The target is a Halodesulfovibrio protein annotated as polyketide cyclase / dehydrase and lipid transport.

Target sequence: MGLLDSLLPEFDAVEYHEITVNKPVESVFDALKCVDFGASKTIATLFKLRGIPSTHLTIQGLVDQGHFSLLGEESPHELVLGLMVNKAPVPIESGEAFATNSVAARMRIGCNYQCSRIDDTTTRLSTETRVAVTGTMSKVFFHCYWLFIKPFSGWIRRIMLRLVKEKAEGMER

Starting minibinder: RRRRERAERRARRQLEILRRMFPEMDEETYRRAYESVMRAARRGILGGSVLEYPLRAVDFALFAPSAAQ

Predicted structure:
Amino acid sequence: MGLLDSLLPEFDAVEYHEITVNKPVESVFDALKCVDFGASKTIATLFKLRGIPSTHLTIQGLVDQGHFSLLGEESPHELVLGLMVNKAPVPIESGEAFATNSVAARMRIGCNYQCSRIDDTTTRLSTETRVAVTGTMSKVFFHCYWLFIKPFSGWIRRIMLRLVKEKAEGMER
Amino acid sequence: RRRRERAERRARRQLEILRRMFPEMDEETYRRAYESVMRAARRGILGGSVLEYPLRAVDFALFAPSAAQ
Repeated sequence: MGLLDSLLPEFDAVEYHEITVNKPVESVFDALKCVDFGASKTIATLFKLRGIPSTHLTIQGLVDQGHFSLLGEESPHELVLGLMVNKAPVPIESGEAFATNSVAARMRIGCNYQCSRIDDTTTRLSTETRVAVTGTMSKVFFHCYWLFIKPFSGWIRRIMLRLVKEKAEGMER
Repeated sequence: RRRRERAERRARRQLEILRRMFPEMDEETYRRAYESVMRAARRGILGGSVLEYPLRAVDFALFAPSAAQ
């Protein structure tokens, strides 16, 4: 049972991806925290089309720019990012506030990155995203929306994992 | 319907542009995207640009769904 299970056990959509990295868990977790996802030409191009800056897209950068909140970390195995949305993003005061939905957000998104030991030189890097939607009509609209973006979402997630893999395997450690 | 046929032709052209814009996109991703977009176009529920879908996916993965606001 990981942190994500504790923070968002019930959800309306889930997405899971994984990749094998030929580095120890600690190295992969370090790479995860250092990688800039804007290094992808694909991601950078998509940000450019939106007119959104694609600099500083590290995990900490996403948090500092207010895109996501860091809900928890159990180094070197898991970190969890979260977002609560009504009409616009809503501040997350704590992991407990997120888990209980104390502010009654219409949408909560919890996303983890997890490093699992395969052996001393090999790590399973995985990401799981959970989305919980409040309200019957909102759930229906979200489900339809999700069906349309799902192929693209999976594509972006695989790019993100590949960037971490490449970062880790290019490091001396 | 003629409107739907135009929508399908527009969607195909946009999917071709998308493929050229993102040459790194794997065949499976493109196939699934193509099927999803063309289904929506045939049903008359495809709104706006096909590029909206990968843009929404990036928002979902790296930026809040309503982050432009």

Every structure and binding outcome here is a computer prediction, and nothing has been measured in the lab.

## Mutant 1: positions 18 and 33

We begin by changing the binder's leucine 18 to aspartate and alanine 33 to phenylalanine. Put simply, this binder is predicted to stick far less tightly. In the parent, our best design so far, these residues reach target Phe152 from the first and second helices. The mutant cannot be placed reliably on the target. A buried charge or crowding could be responsible, but we can't separate them.

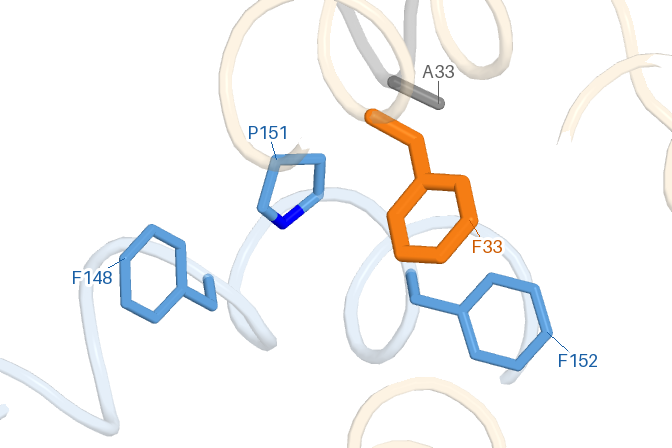
Alanine 33 to phenylalanine, with the old side chain gray, the new one orange, and target Phe148, Pro151 and Phe152 blue. Throughout, dashed lines are the polar contacts of just the one model drawn; the description keeps to bonds found in a majority of the models.

## Mutant 2: positions 52 and 62

When glutamate 52 to glycine and leucine 62 to arginine go into the parent's third helix, predicted binding weakens. Position 52 has no lasting contact in either design. Binder Leu62, however, sits in a hydrophobic pocket formed by the target's Phe37, Ile43, Phe47, Leu62 and Met160. Arginine leaves most of that pocket and lies near target Arg50, so lost burial and charge repulsion probably contribute.

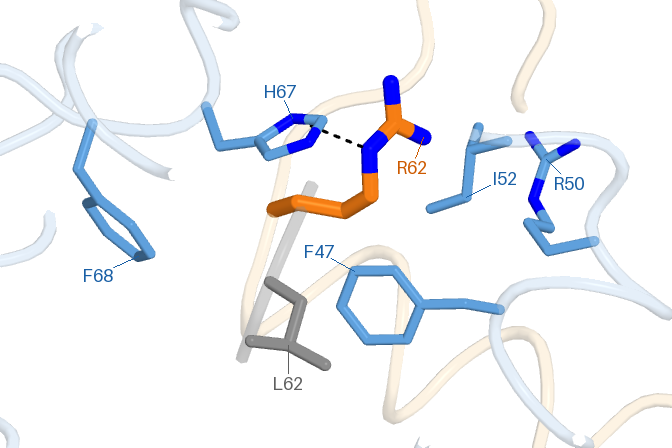
Leucine 62 to arginine near target Phe47, Arg50, Ile52 and His67, with the old binder overlaid on the new pose.

## Mutant 3: position 68

With alanine 68 to phenylalanine, the binder's modelled grip is tighter than before. Alanine, out in the tail, has no consistent partner, whereas the ring rests against target Leu83 and Val85. Covering more hydrophobic surface is the likely benefit. This mutant becomes the parent.

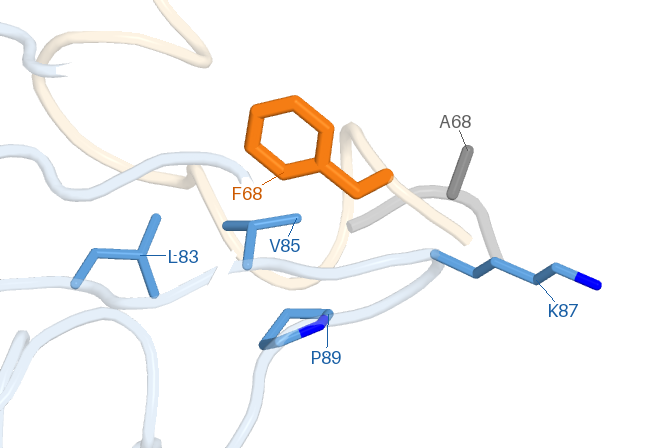
Alanine 68 to phenylalanine near target Leu83 and Val85, with the old binder overlaid on the new pose.

## Mutant 4: positions 53 and 62

Changing tyrosine 53 to phenylalanine and leucine 62 to alanine reduces predicted affinity. The ring at 53 stays against target Phe148 and Phe152 and adds Ile149. Alanine at 62 reaches only Phe47 in the target's pocket. An underfilled pocket is a reasonable suspect, though this pair alone can't establish that.

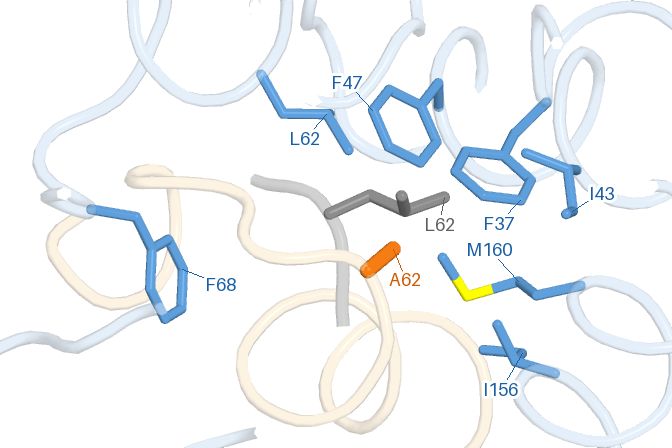
Leucine 62 to alanine among target Phe37, Ile43, Phe47 and Met160.

## Mutant 5: position 52

The model suggests that glutamate 52 to proline leaves affinity much lower than before. In the current parent, Glu52 forms a salt bridge with target Arg50. Proline loses it, and binder Leu62 also slips from part of its pocket. Because proline lacks a backbone amide hydrogen, it may disturb the third helix as well as removing the charge.

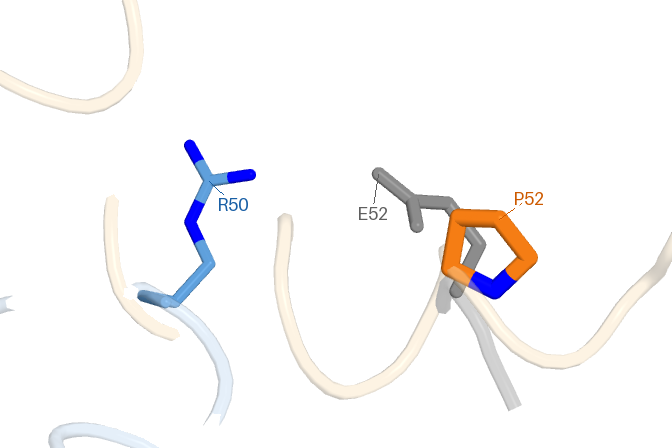
Glutamate 52 to proline beside target Arg50.

## Mutant 6: positions 45, 61 and 68

Now take isoleucine 45 to arginine, alanine 61 to aspartate and phenylalanine 68 to alanine. In short, we expect this binder to stick less tightly. Loop residue 45 goes from leaning on target Phe148 to grazing it, and position 68 lets go of target Leu83 and Val85. Where Ala61 made only faint contact, aspartate gains a hydrogen bond to target Ser153 and a salt bridge to Arg157. Those polar gains apparently don't cover the hydrophobic losses.

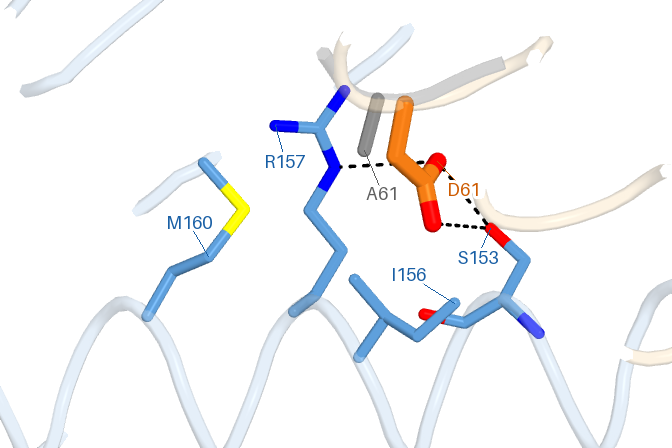
Alanine 61 to aspartate beside target Ser153, Ile156 and Arg157.

## Mutant 7: positions 40 and 46

When we introduce alanine 40 to valine and leucine 46 to isoleucine, computed binding is weakened. Position 40, in the second helix, still meets target Phe148, and loop position 46 has no regular partner before or after. Nearby, binder Ile45 leaves that ring, and binder Ser36 loses its hydrogen bond to the backbone of target Leu147. The new branching may shift the local fit.

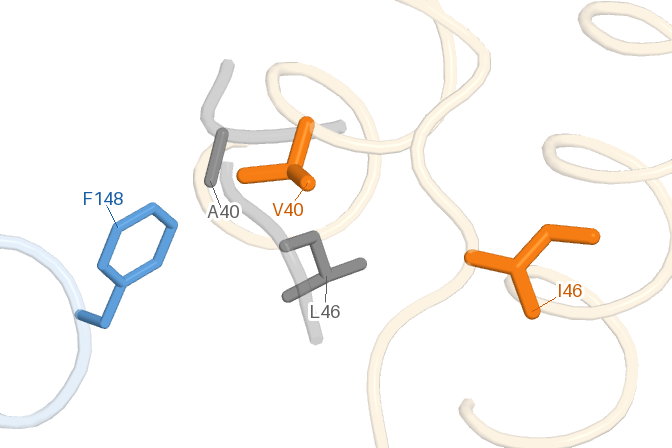
Alanine 40 to valine and leucine 46 to isoleucine, with target Phe148.

## Mutant 8: position 53

Here is tyrosine 53 to phenylalanine by itself. The predicted grip is about as tight as before, and we keep the parent. Either ring lies against target Phe148 and Phe152, so the hydroxyl seems dispensable. That also points to the alanine at 62 as the trouble in mutant 4.

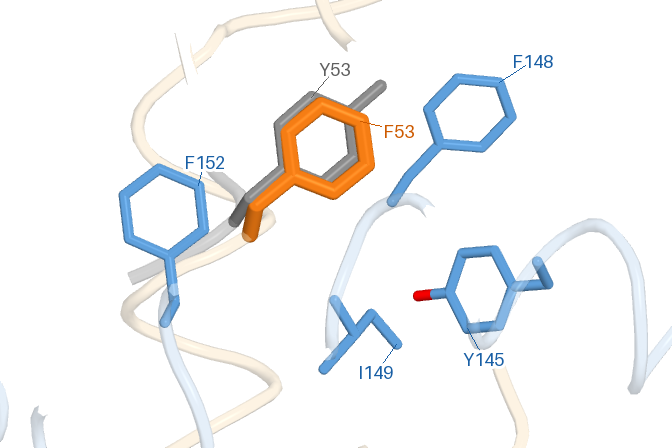
Tyrosine 53 to phenylalanine beside target Phe148, Ile149 and Phe152.

## Mutant 9: positions 61 and 62

Changing alanine 61 to glutamine and leucine 62 to tryptophan reduces modelled affinity. Glutamine adds hydrogen bonding to target Ser153. Tryptophan stays in the pocket but loses target Ile43, while binder Phe68 loses target Val85. The bulky ring may fit less well than leucine, although the glutamine could share the blame.

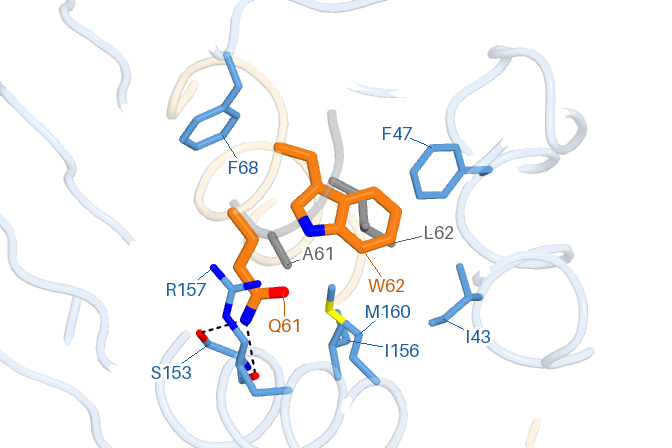
Leucine 62 to tryptophan and alanine 61 to glutamine, with target Ile43, Phe47, Ser153 and Arg157.

## Mutant 10: position 22

The model suggests that phenylalanine 22 to histidine leaves affinity lower. From its loop, Phe22 spans target Thr42, Thr45, Leu46 and Trp155. Histidine keeps only the tryptophan. A smaller, more polar ring seems less able to cover this largely nonpolar patch.

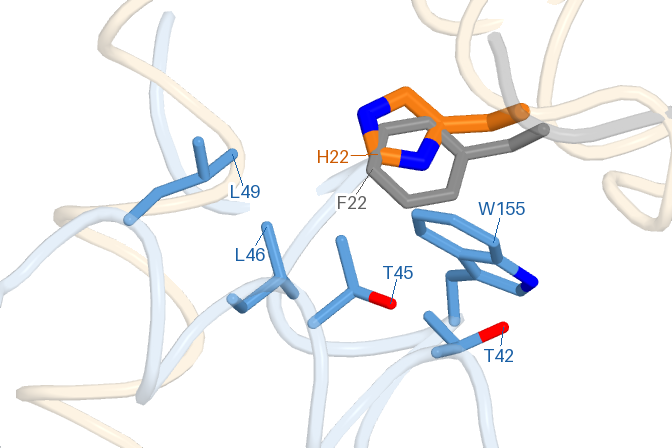
Phenylalanine 22 to histidine near target Thr42, Thr45, Leu46 and Trp155.

## Mutant 11: position 64

Put simply, alanine 64 to glycine is predicted to make the binder stick more tightly. Alanine, just past the third helix, rests on the target's Phe68 and Leu83, and glycine only skims them. But consider its neighbours: binder Phe63 gains a hydrogen bond between its backbone and that of target His67, and binder Pro65 settles onto target Leu83. Glycine's flexibility may let the tail rearrange. We carry this change forward.

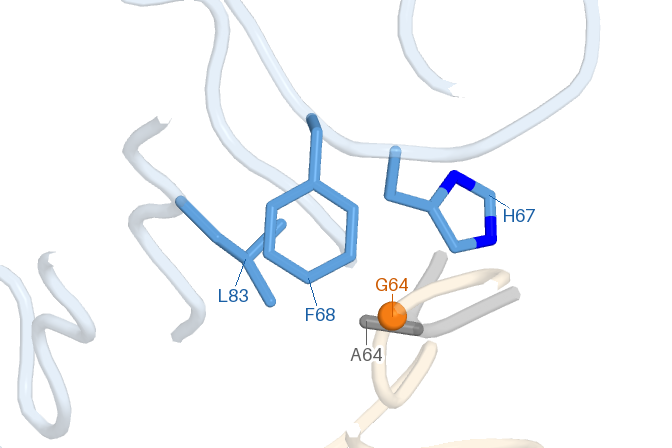
Alanine 64 to glycine near target His67, Phe68 and Leu83.

## Mutant 12: positions 54 and 62

When proline 54 to glutamate and leucine 62 to phenylalanine enter the parent, predicted binding is weakened. Phenylalanine touches the same pocket residues as leucine. Glutamate keeps proline's partner, target Phe152, and adds Leu46 and Trp155, while binder Leu18 loses target Phe152. The contacts give no clear explanation, though a charge among those nonpolar side chains could be costly.

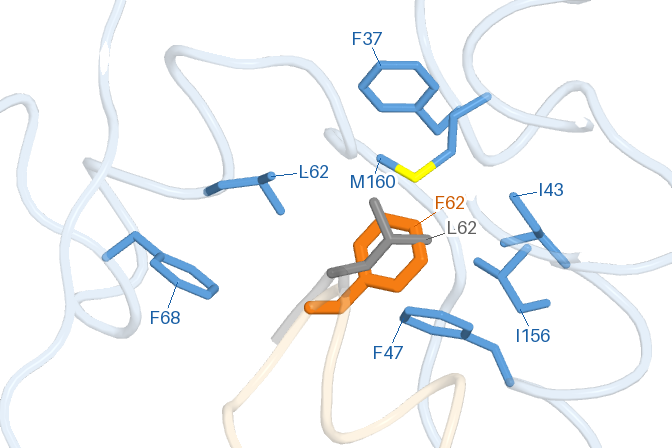
Leucine 62 to phenylalanine among target Phe37, Ile43, Phe47 and Met160.

## Mutant 13: position 68

With phenylalanine 68 to arginine, the computed grip is looser. In this parent, the ring has moved to lie against target Arg106, Met107, Val133, Ser138 and Phe142, and its backbone hydrogen-bonds to target Asn86. Arginine holds none of these, which supports the idea that a hydrophobic ring helps secure the tail.

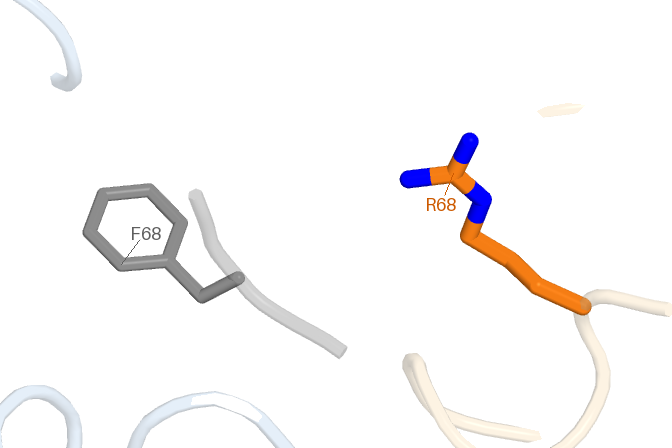
Phenylalanine 68 to arginine, with the old binder overlaid on the new pose and no target residue near enough to draw.

## Mutant 14: positions 37 and 67

Changing valine 37 to tyrosine and alanine 67 to proline enhances predicted affinity. Valine had no stable contact, but tyrosine extends from the second helix to target Phe148 and Phe152, hydrogen-bonding to the former's backbone. In the tail, proline replaces glancing contacts with packing against target Met107 and Tyr145. Either change could supply the gain, and both join the parent.

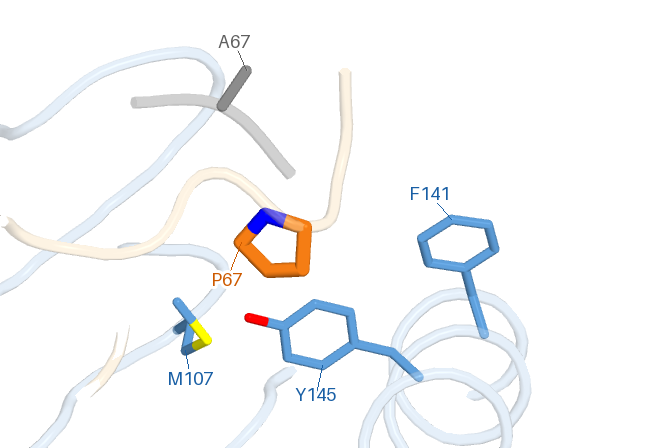
Alanine 67 to proline near target Met107, Phe141 and Tyr145, with the old binder overlaid on the new pose.

## Mutant 15: position 58

According to the model, valine 58 to leucine leaves affinity lower than before. The longer side chain keeps target Leu46 and Phe47 and reaches Ile43. One helical turn away, however, binder Leu62 loses target Ile43 and Phe37, plus its backbone hydrogen bond to target His67. In this setting, the two binder leucines may compete for space.

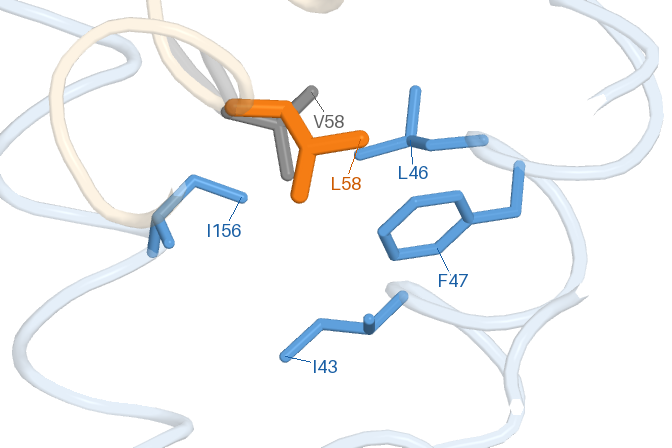
Valine 58 to leucine among target Ile43, Leu46, Phe47 and Ile156.

## Mutant 16: positions 54, 58 and 63

Next come proline 54 to valine, valine 58 to leucine and phenylalanine 63 to leucine. Together, they are predicted to make the binder stick more tightly. Val54 keeps target Phe152 and adds Leu46. Leu63 trades target Ile52 for Phe47 and hydrogen-bonds through its backbone to target His67.

Notice that Leu58 now reaches target Ile156 rather than Ile43, and binder Leu62 keeps its whole pocket. The neighbouring changes may make room for a leucine that was unfavorable alone. We can't credit any single change, and all three go forward.

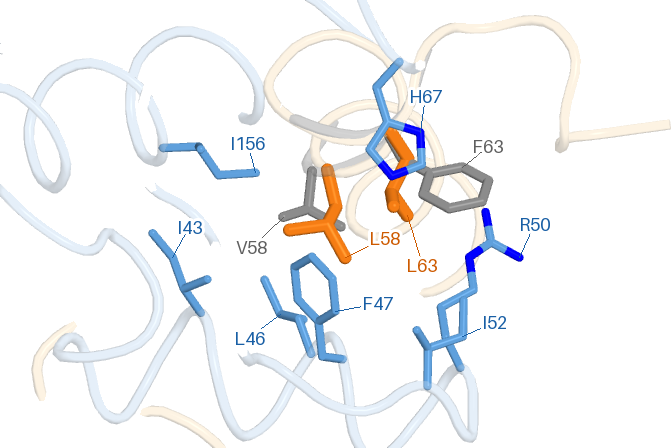
Valine 58 to leucine and phenylalanine 63 to leucine, with target Leu46, Phe47, His67 and Ile156.

## Mutant 17: positions 45, 56 and 61

When we introduce isoleucine 45 to leucine, arginine 56 to alanine and alanine 61 to aspartate, predicted binding is essentially unchanged. Position 45 loses target Phe148, and position 56 now only brushes target Tyr145 and Ile149. Aspartate again bonds with target Ser153 and Arg157. Gains and losses may cancel, and the parent stays.

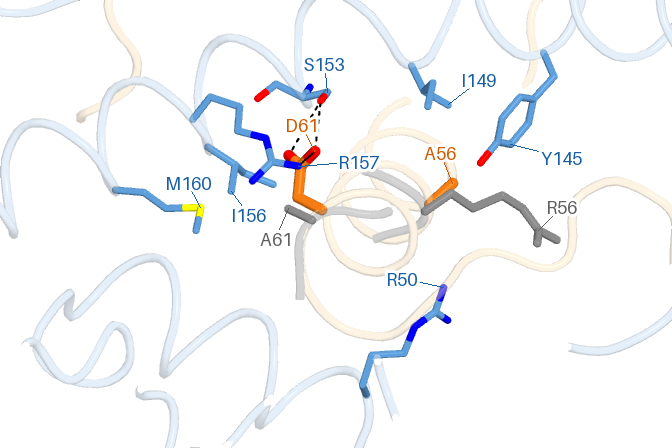
Alanine 61 to aspartate and arginine 56 to alanine, with target Tyr145, Ile149, Ser153 and Arg157.

## What the target asks for

The best design carries Tyr37, Val54, Leu58, Leu63, Gly64, Pro67 and Phe68. It has a confidently modelled interface and is predicted to bind far better than the start.

Final sequence: RRRRERAERRARRQLEILRRMFPEMDEETYRRAYESYMRAARRGILGGSVLEYVLRALDFALLGPSPFQ

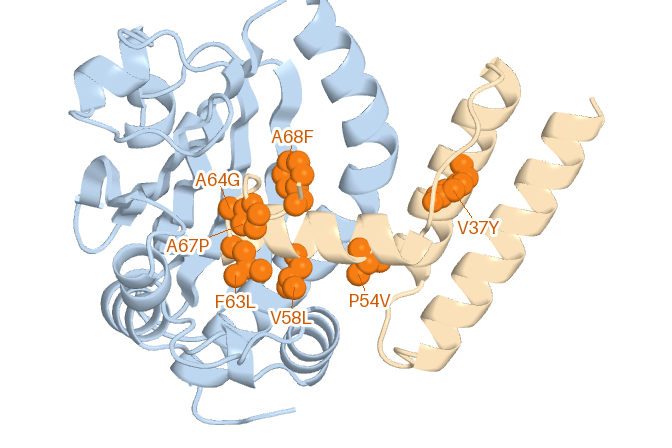
The final complex, with the target pale blue, the binder pale orange, and side chains that differ from the start as orange spheres.

So what do the predictions favor? First, a hydrophobic face on the third helix, with leucine at 62 filling the pocket around target Phe37, Ile43 and Phe47. Every mutant with a smaller, aromatic or charged residue there fares worse, though each carries another change. Val54, Leu58 and Leu63 are favored as a set.

Second, they favor covering the target's Phe148, Phe152 and Trp155. That means phenylalanine at binder position 22, either tyrosine or phenylalanine at 53, and probably nonpolar residues at 18 and 45 with small ones at 33 and 40. Binder Phe60 against target Trp146, and salt bridges from binder Asp59 and Asp26 to target Arg50 and Arg158, appear in both the starting and final designs but are untested.

In the tail, they favor glycine at 64 and phenylalanine at 68, although that ring's partners shift and none is firm in the final model. Pro67 is favored together with the second helix's Tyr37.

The predictions discourage proline at 52, histidine at 22, arginine at 68 and leucine at 58 on its own. They also discourage trading hydrophobic fit for polar bonds: no mutant with a new polar side chain at 61 improves on its parent.